How does an antibody grip a surface where charged groups, exposed backbone and greasy side chains lie side by side? Polar groups that lose their water need new partners, while nonpolar patches need a close-fitting cover. That is the problem posed by this site of loops and helices on the RhoGAP domain of srGAP1 (UniProt Q91Z69).

Target sequence: GRRNSHARHQDSGQVIPLIVESCIRFINLYGLQHQGIFRVSGSQVEVNDIKNSFERGENPLSDEQSNHDINSVAGVLKLYFRGLENPLFPKERFTDLISCIRIDNLYERALHIRKLLLTLPRSVLIVMRYLFAFLNHLSQYSDENMMDPYNLAICFGPTLMPVPEIQDQVSCQAHVNEIVKTIIIHHETIF

Starting antibody Fv: VH: QVQLVQSGAEVKKPGASVKVSCKASGYTFTSYWMNWVRQAPGQGLEWMGDIYPGSGNTNYAQKFQGRVTMTRDTSISTAYMELSRLRSDDTAVYYCARDEDWLTGSYGMDVWGQGTTVTVSS VL: DIQMTQSPSFLSASVGDRVTITCRASQGIRDYLAWYQQKPEKAPKRLIYAASTLQSGVPSRFSGSGSGTEFTLTISSLQPEDFATYYCQQYKSWPYTFGQGTKLEIK

Folding the sequences together gives this model.
Amino acid sequence: GRRNSHARHQDSGQVIPLIVESCIRFINLYGLQHQGIFRVSGSQVEVNDIKNSFERGENPLSDEQSNHDINSVAGVLKLYFRGLENPLFPKERFTDLISCIRIDNLYERALHIRKLLLTLPRSVLIVMRYLFAFLNHLSQYSDENMMDPYNLAICFGPTLMPVPEIQDQVSCQAHVNEIVKTIIIHHETIF
Amino acid sequence: QVQLVQSGAEVKKPGASVKVSCKASGYTFTSYWMNWVRQAPGQGLEWMGDIYPGSGNTNYAQKFQGRVTMTRDTSISTAYMELSRLRSDDTAVYYCARDEDWLTGSYGMDVWGQGTTVTVSS
Amino acid sequence: DIQMTQSPSFLSASVGDRVTITCRASQGIRDYLAWYQQKPEKAPKRLIYAASTLQSGVPSRFSGSGSGTEFTLTISSLQPEDFATYYCQQYKSWPYTFGQGTKLEIK
């Protein structure tokens, strides 16, 4: 569970954790236009029920007639990444990643981020690619859901790329937000 | 401790503008939506809009579209609300209020500023 | 916009009474409902969020219930400090909207 993003895979044929894939699929089907997705919290009871079902090996989101609240499903996804013992973006890459903010040309910035991320295990990169493709797609509905790439970066940045405790939290958080935003926008160049 | 401290009372004439400030402390300013809510004398609460301080993105209630501008200065953790072309019925107490940010998102406005009284009279 | 309608607008009650205030949304808002208490010349204070979850530090005599379009705030045994105006507020969609308020006075 908390040691590895793949800790929940039973027979190890699945690279993207079922909980991640199921939440993203559900939101793609029912939630792209949902106002304030990832901003507004769903029911804690429903969030916990869904999370616990996945931990028991069930998939409560597979029913096409499911009426789960979009904010609860979004909350489950956020809690999954928050619960990883090693953040999706490893802390040892933190300084190098946020230094990419100094590159003004966004295409060149994306290429430098790609270089840094290609040193990560393939299984991590596959999850990143899946997540950021989804976040980019969701942001294309920002006129209706109000969640552009920057707002999504704010909602996910602390979860995905936590600022190390020895760093200045406020200034580093702004840099994290900008880097995560860059990855959402330029995900096809990066992954 | 989380705190929102607003600028002092204002008296304005019709047609003028007012800019109310809201200084945040005790939390990461850029990670929480900031709402603006007003209350006319003897009346209920009216949401005016909000801003994500980290991005500067805003949502304005239709009633105020074209007259309200919400901004922020992240270097001093301060949000601003400017209302232009003031009318006598804009007389109200103006509040800033932070959306709660929980592990899964917001549950609404958990911390409010003390309010700024704006009086519009000829 | 989602309209929020409170009932009653005005309520007079005695200390120790059980008080019930209702709030109706013009369309389904699941449990995206908060209750606020506002005393004269003070900012609103959130009592309840997610329709039924009590804010930390709020006395247990306050409770909320409901989902969808119908919601209730209950004060099980009214205390002198509970004189205030109470507002419901939906946070499901923009614009966020409040009920017109219920002013609670002691008899």
């Amino acid at each position: 569970g908390r040691r590895n993003s793949h800790a929940r895979h039973q027979d190890s044929g699945q690279v993207i954790p079922l909980i991640v894939e199921s939440c993203i699929r559900f939101i793609n089907l029912y939630g792209l236009q949902h106002q304030g997705i990832f901003r507004v919290s769903g029911s804690q009871v429903e969030v916990n029920d869904i999370k616990n079902s996945f931990e028991r090996g069930e998939n409560p989101l597979s029913d096409e007639q499911s009426n789960h609240d979009i904010n609860s499903v979004a909350g489950v996804l956020k809690l999954y990444f928050r619960g990883l013992e090693n953040p999706l973006f490893p802390k040892e890459r933190f300084t190098d990643l946020i230094s990419c903010i100094r590159i003004d040309n966004l295409y060149e910035r994306a290429l430098h981020i790609r270089k840094l991320l290609l040193t990560l295990p393939r299984s991590v990169l596959i999850v990143m690619r899946y997540l950021f493709a989804f976040l980019n797609h969701l942001s294309q509905y920002s006129d209706e859901n109000m969640m552009d790439p920057y707002n999504l970066a704010i909602c996910f940045g602390p979860t995905l790329m936590p600022v190390p405790e020895i760093q200045d939290q406020v200034s580093c958080q702004a840099h994290v937000n900008e880097i995560v935003k860059t990855i959402i926008i330029h995900h096809e160049t990066i992954f | 401790q989380v705190q929102l401290v607003q600028s002092g009372a204002e008296v304005k004439k019709p047609g003028a503008s007012v800019k109310v400030s809201c200084k945040a402390s005790g939390y990461t300013f850029t990670s929480y939506w900031m709402n603006w809510v007003r209350q006319a004398p003897g009346q209920g609460l009216e949401w005016m809009g909000d801003i994500y301080p980290g991005s500067g993105n805003t949502n304005y209630a239709q009633k105020f579209q074209g007259r309200v501008t919400m901004t922020r200065d992240t270097s001093i953790s301060t949000a601003y609300m400017e209302l232009s072309r003031l009318r006598s019925d804009d007389t109200a107490v103006y509040y800033c209020a932070r959306d709660e940010d929980w592990l899964t998102g917001s549950y609404g406005m958990d911390v409010w500023g003390q309010g700024t009284t704006v009086t519009v009279s000829s | 916009d989602i309209q929020m309608t409170q009932s009653p607008s005005f309520l007079s009650a005695s200390v120790g009474d059980r008080v019930t205030i209702t709030c109706r949304a013009s369309q389904g808002i699941r449990d995206y409902l908060a209750w606020y208490q506002q005393k004269p010349e003070k900012a609103p204070k959130r009592l309840i969020y997610a329709a039924s979850t009590l804010q930390s530090g709020v006395p247990s005599r306050f409770s909320g219930s409901g989902s969808g379009t119908e919601f209730t705030l209950t004060i099980s045994s009214l205390q002198p400090e509970d004189f205030a105006t109470y507002y419901c507020q939906q946070y499901k969609s923009w614009p966020y909207t409040f009920g017109q308020g219920t002013k609670l006075e002691i008899k």

Every structure and binding effect here is predicted by computation, and none is measured in a laboratory. Numbering is sequential along each chain. Binder residues are marked VH or VL, and unmarked residues are the target's.

At the start, VH Asp50 and VH Asp99 form salt bridges with Arg39, CDR-H3 runs along the loop from Arg39 to Gly42, and the light chain reaches Gln35, Asp69 and Asn71.

## Round 1

Q: What happens when VH threonine 104 changes to leucine in CDR-H3?

A: Predicted affinity is much lower. The threonine hydrogen-bonds to Ser41 and rests against Gly75 and Leu79, whereas leucine yields no reliable complex. Losing the hydroxyl or adding bulk could be responsible. The starting design remains the running best.

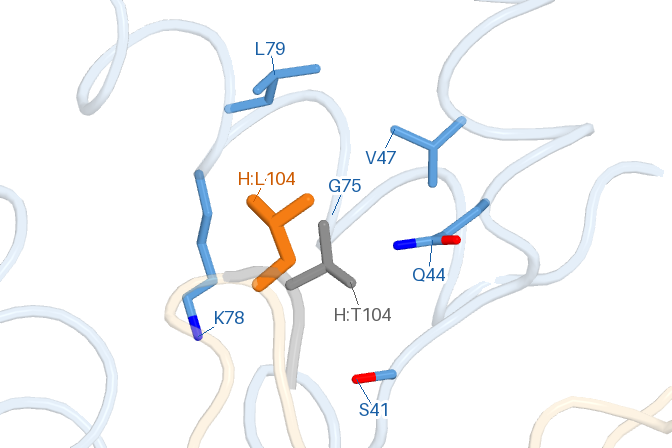
VH threonine 104 to leucine near Ser41, Gly75 and Leu79, with the old side chain gray, the new one orange and target residues blue. Dashes in these pictures mark polar contacts in a single prediction; the discussion ignores those that don't recur across predictions.

## Round 2

Q: Suppose two CDR-H3 neighbors trade places, VH aspartate 101 to tryptophan and VH tryptophan 102 to aspartate. What follows?

A: The swap is expected to enhance affinity and becomes the running best. Previously the aspartate had no stable partner and the tryptophan only grazed Gln44. Now VH Trp101 lies against Ile154 and Cys155, while VH Asp102 makes no lasting contact. VH Leu103 also gains contacts with Lys78 and Pro158, although VL Arg30 loses its salt bridge to Asp69. Covering the nonpolar patch probably helps, but neither substitution is tested alone.

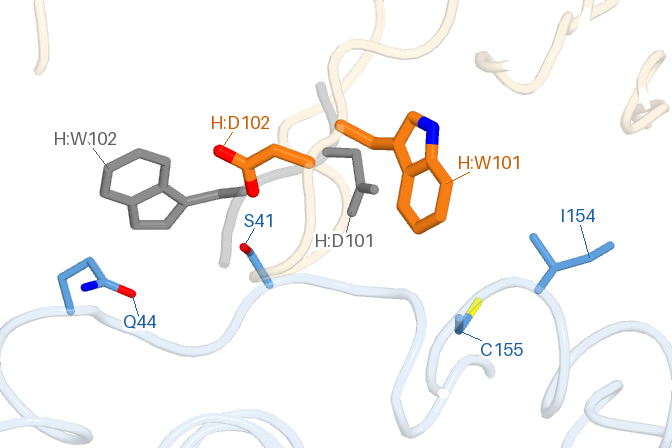
VH aspartate 101 to tryptophan and tryptophan 102 to aspartate, with Gln44, Ile154 and Cys155.

## Round 3

Q: How about VL tryptophan 94 to tyrosine with VL tyrosine 96 to tryptophan, in CDR-L3?

A: This pair is computed to be unfavorable and is dropped. VL Tyr94 hydrogen-bonds to Arg39, and VL Trp96 reaches Arg39 and Val40. However, the backbone hydrogen bonds from VL Trp94 to Gln35 and from VH Ser106 to Ser41 disappear, and they may be worth more than the new contacts.

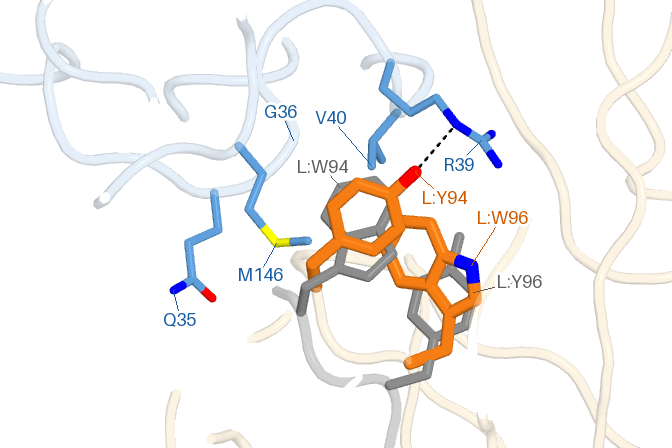
VL tryptophan 94 to tyrosine and tyrosine 96 to tryptophan, with Gln35, Arg39 and Val40.

## Round 4

Q: What does VH leucine 103 to glutamate do in CDR-H3?

A: It is expected to reduce affinity sharply, so leucine stays. The leucine leans on Arg82 and Pro158, with its backbone bonded to Lys78. Glutamate might seem suited to those basic neighbors, yet no convincing bound structure emerges. This spot probably needs nonpolar contact more than an opposite charge.

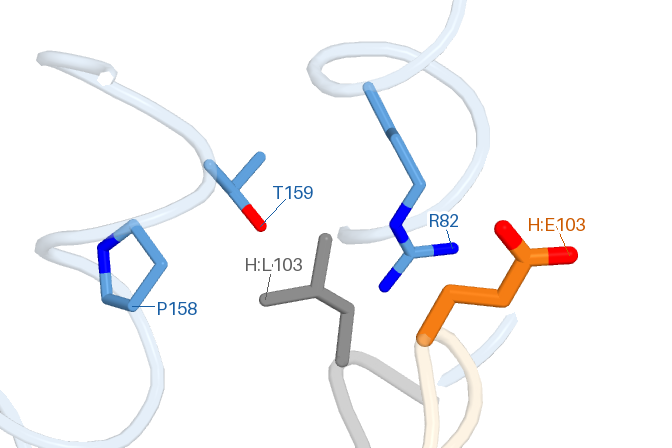
VH leucine 103 to glutamate beside Arg82, Pro158 and Thr159.

## Round 5

Q: And VL serine 93 to asparagine, in CDR-L3?

A: Predicted affinity is higher, giving a new running best. The serine sat against Gln35, which asparagine only brushes. Meanwhile VL Tyr32 gains a hydrogen bond to Asn71 and loses one to the Ser43 backbone. These contacts do not clearly explain the gain.

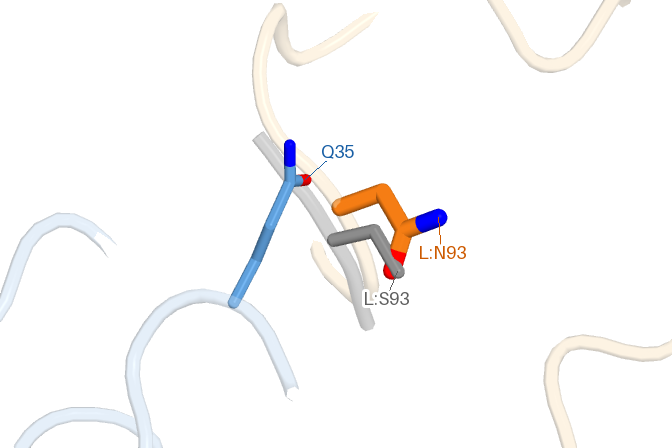
VL serine 93 to asparagine beside Gln35.

## Round 6

Q: What comes of changing four loops together, with VH threonine 30 to tyrosine, VH asparagine 57 to lysine, VH serine 106 to tyrosine and VL tyrosine 91 to valine?

A: The set is computed to be strongly unfavorable and is discarded, with no dependable placement on the target. VH Thr30 and VL Tyr91 made only light contact, VH Asn57 hydrogen-bonded to Asn151, and VH Ser106 paired with the backbone of Arg39 and Ser41. A large ring could disrupt that close pairing, but the blame cannot be apportioned.

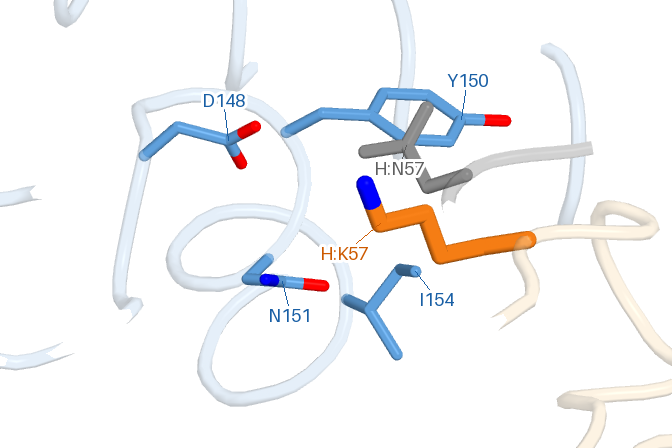
VH asparagine 57 to lysine near Asp148, Tyr150 and Asn151.

## Round 7

Q: Consider VH serine 55 to threonine and VH asparagine 59 to glutamine in CDR-H2, VH alanine 61 to aspartate in the framework, and VL asparagine 93 to serine. Which way does this go?

A: The combination is computed to be favorable and becomes the running best. VH Thr55 gives up Tyr150 for a faint touch on Ile154. VH Gln59 skims Arg39 and Met146 as its predecessor did, VH Asp61 has no stable partner, and the restored VL Ser93 settles against Gln35. With the VH Asn57 bond to Asn151 also lost, the contacts leave this gain unexplained.

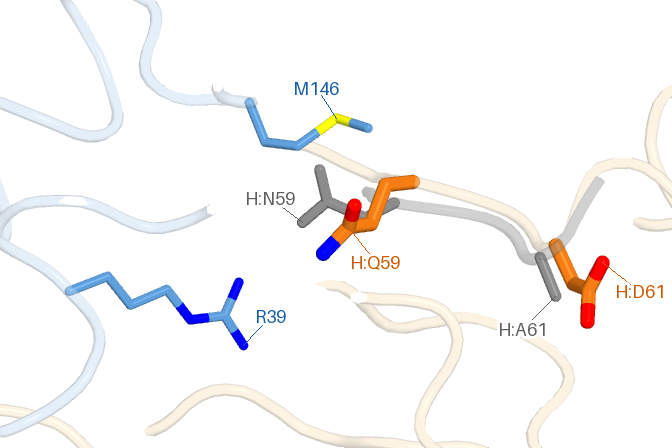
VH asparagine 59 to glutamine and alanine 61 to aspartate, with Arg39 and Met146.

## Round 8

Q: What is the effect of VH threonine 55 to serine, VH glutamine 62 to lysine and VH serine 106 to threonine?

A: Predicted affinity is far lower, and the running best stands. VH Ser55 regains Tyr150, and VH Lys62, in the framework, engages nothing steadily. VH Thr106 still pairs with the Arg39 backbone, but its bond to Ser41 is no longer backbone to backbone, and VH Thr104 loses a hydrogen bond to Ser41. The added methyl group may shift this closely fitted loop.

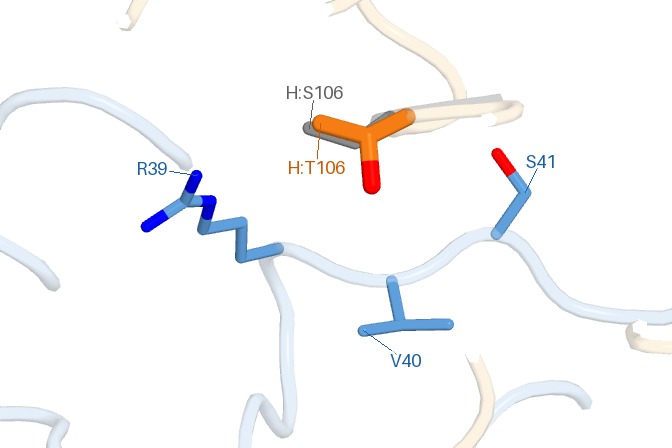
VH serine 106 to threonine beside Arg39, Val40 and Ser41.

## Round 9

Q: What if VH glycine 54 to asparagine, in CDR-H2, accompanies VH threonine 55 to serine and VH glutamine 62 to lysine?

A: Predicted affinity is about the same, and nothing is carried forward. VH Asn54 hydrogen-bonds to Tyr150, which VH Ser55 and VH Tyr52 also contact. But VH Trp33 leaves Cys155 and VL Arg30 loses its bond to the Asn67 backbone, so gains and losses may cancel.

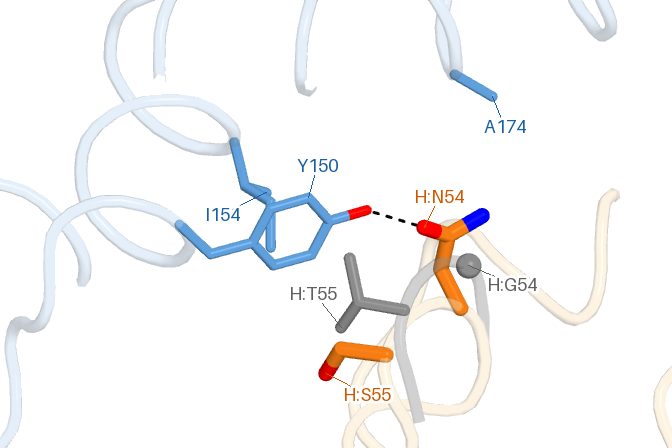
VH threonine 55 to serine and glycine 54 to asparagine near Tyr150 and Ile154.

## Round 10

Q: How does the design respond to VH tryptophan 101 to leucine plus VL tyrosine 32 to serine?

A: Together they are expected to reduce affinity greatly, and neither is kept. VH Trp101 covered Cys155, while VL Tyr32, in CDR-L1, lay against Val40 and Gly42 and hydrogen-bonded to Asp69 and Asn71. The variant has no trustworthy bound model. Smaller side chains probably cannot span these gaps, though either loss could dominate.

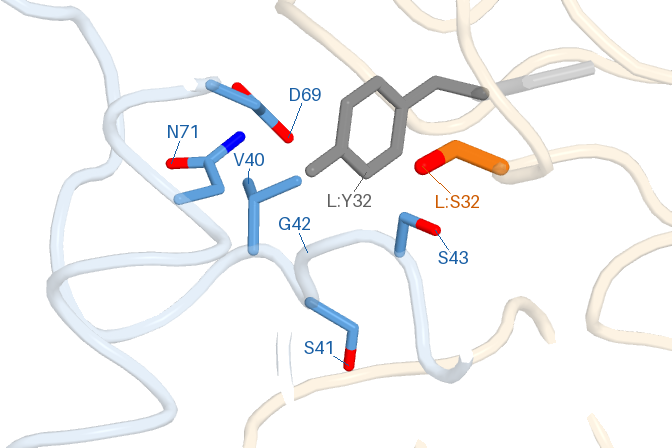
VL tyrosine 32 to serine among Val40, Gly42, Asp69 and Asn71.

## Round 11

Q: What does VH glutamine 62 to lysine do alone?

A: It is computed to be roughly neutral and is not adopted. Neither side chain holds on to the target. Elsewhere contacts shift both ways: VH Asn57 regains Asn151, for example, while VH Leu103 loses Pro158.

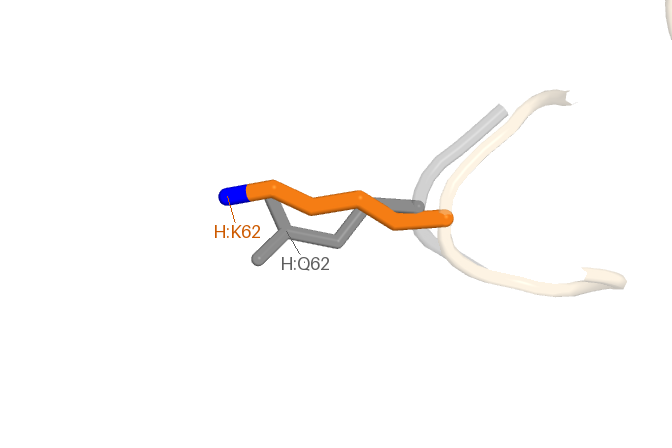
VH glutamine 62 to lysine, with no target residue near enough to draw.

## Round 12

Q: And VH threonine 55 to serine paired with VH glutamine 62 to lysine?

A: The pair is expected to enhance affinity and becomes the running best. VH Ser55 rests on Tyr150, where threonine merely grazed Ile154. Since the lysine alone was neutral, the serine seems to make the difference, at least in its company.

This also clarifies earlier results. Round 8 differs only by VH Thr106, which isolates that substitution as the source of its large predicted loss. Round 9 differs only by VH Asn54, which apparently erases the gain.

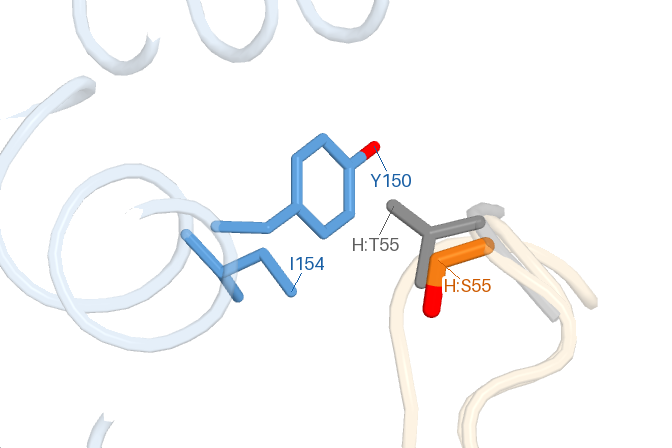
VH threonine 55 to serine beside Tyr150 and Ile154.

## Round 13

Q: Where do VH lysine 62 to glutamine, VL tryptophan 94 to tyrosine and VL tyrosine 96 to tryptophan lead?

A: They lead to much lower predicted affinity and are set aside. VL Trp94 spanned Gln35, Gly36, Arg39 and Val40, and the variant cannot be placed with confidence. As in round 3, the original aromatic arrangement seems to fit better, though the framework change may contribute.

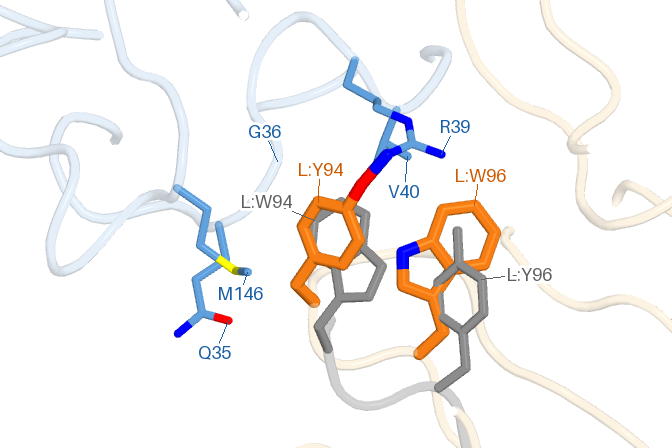
VL tryptophan 94 to tyrosine and tyrosine 96 to tryptophan near Gln35, Gly36 and Arg39.

## Round 14

Q: What about VH tryptophan 33 to aspartate in CDR-H1, with VH threonine 104 to glutamine and VL serine 93 to asparagine?

A: This is computed to be highly unfavorable and is not retained. VH Trp33 bridged Arg39, Ile154 and Cys155, VH Thr104 bonded to Ser41, and VL Ser93 only brushed Gln35. No reliable complex is found. Because the VL substitution was favorable in round 5, the VH changes are the likelier causes.

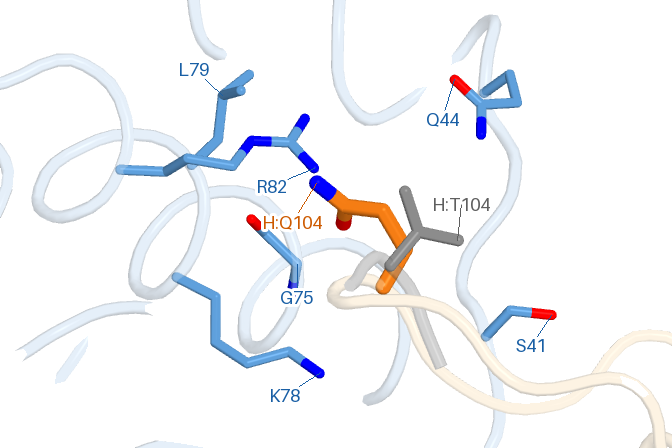
VH threonine 104 to glutamine near Ser41, Gln44 and Lys78.

## Round 15

Q: What results from VH tryptophan 33 to aspartate, VH threonine 104 to tryptophan and VH serine 106 to phenylalanine?

A: Predicted affinity is far lower, leaving the running best unchanged. These positions give up Arg39 and Ser41 as the antibody is modelled in a different pose. VH Asp33 pairs with Arg122 and Arg129, VH Trp104 meets Asn28 and Leu29, and VH Phe106 meets Ile16, Glu21 and Tyr130. The new contacts probably reflect a lost fit at the original site.

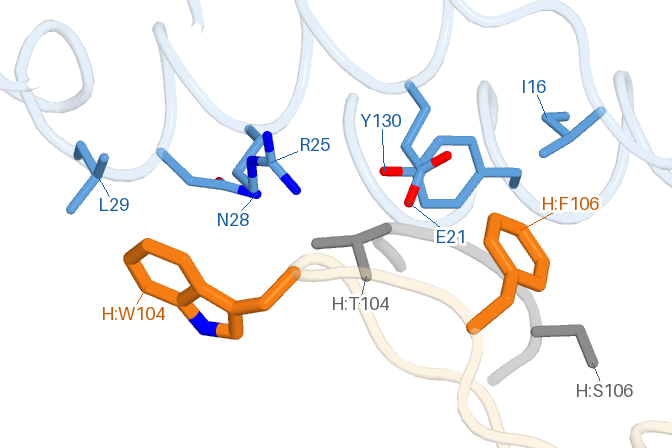
VH threonine 104 to tryptophan and serine 106 to phenylalanine near Ile16, Asn28, Leu29 and Tyr130, with the old binder laid onto the new pose.

## What the target wants

The overall best comes from round 12, with predicted affinity far higher than at the start. It differs from the starting design by carrying Gln59, Asp61, Lys62, Trp101 and Asp102, all in VH.

Final design: VH: QVQLVQSGAEVKKPGASVKVSCKASGYTFTSYWMNWVRQAPGQGLEWMGDIYPGSGNTQYDKKFQGRVTMTRDTSISTAYMELSRLRSDDTAVYYCARDEWDLTGSYGMDVWGQGTTVTVSS VL: DIQMTQSPSFLSASVGDRVTITCRASQGIRDYLAWYQQKPEKAPKRLIYAASTLQSGVPSRFSGSGSGTEFTLTISSLQPEDFATYYCQQYKSWPYTFGQGTKLEIK

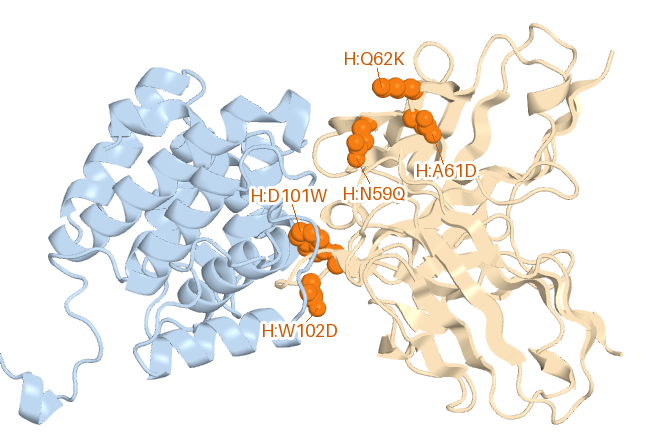
The final complex, with the target pale blue, the binder pale orange and side chains that differ from the start as orange spheres.

The predictions favor surrounding Arg39 with acids at VH 50 and 99 and tryptophans at VH 33, VH 101 and VL 94, the two VH rings also covering Ile154 and Cys155. Beside Ser41 they favor small hydroxyl side chains, specifically VH Thr104 and VH Ser106. Around this core, they favor nonpolar VH Leu103 against Arg82 and Pro158, small VH Ser55 against Tyr150, and retaining VL Arg30 and VL Tyr32 around Asp69.

They argue against extra bulk at VH 104 or 106, where the latter rejects even a methyl group, against an acid at VH 103, and against exchanging the aromatics at VL 94 and 96. Shrinking the interface aromatics also looks costly, although that evidence comes only from combined substitutions.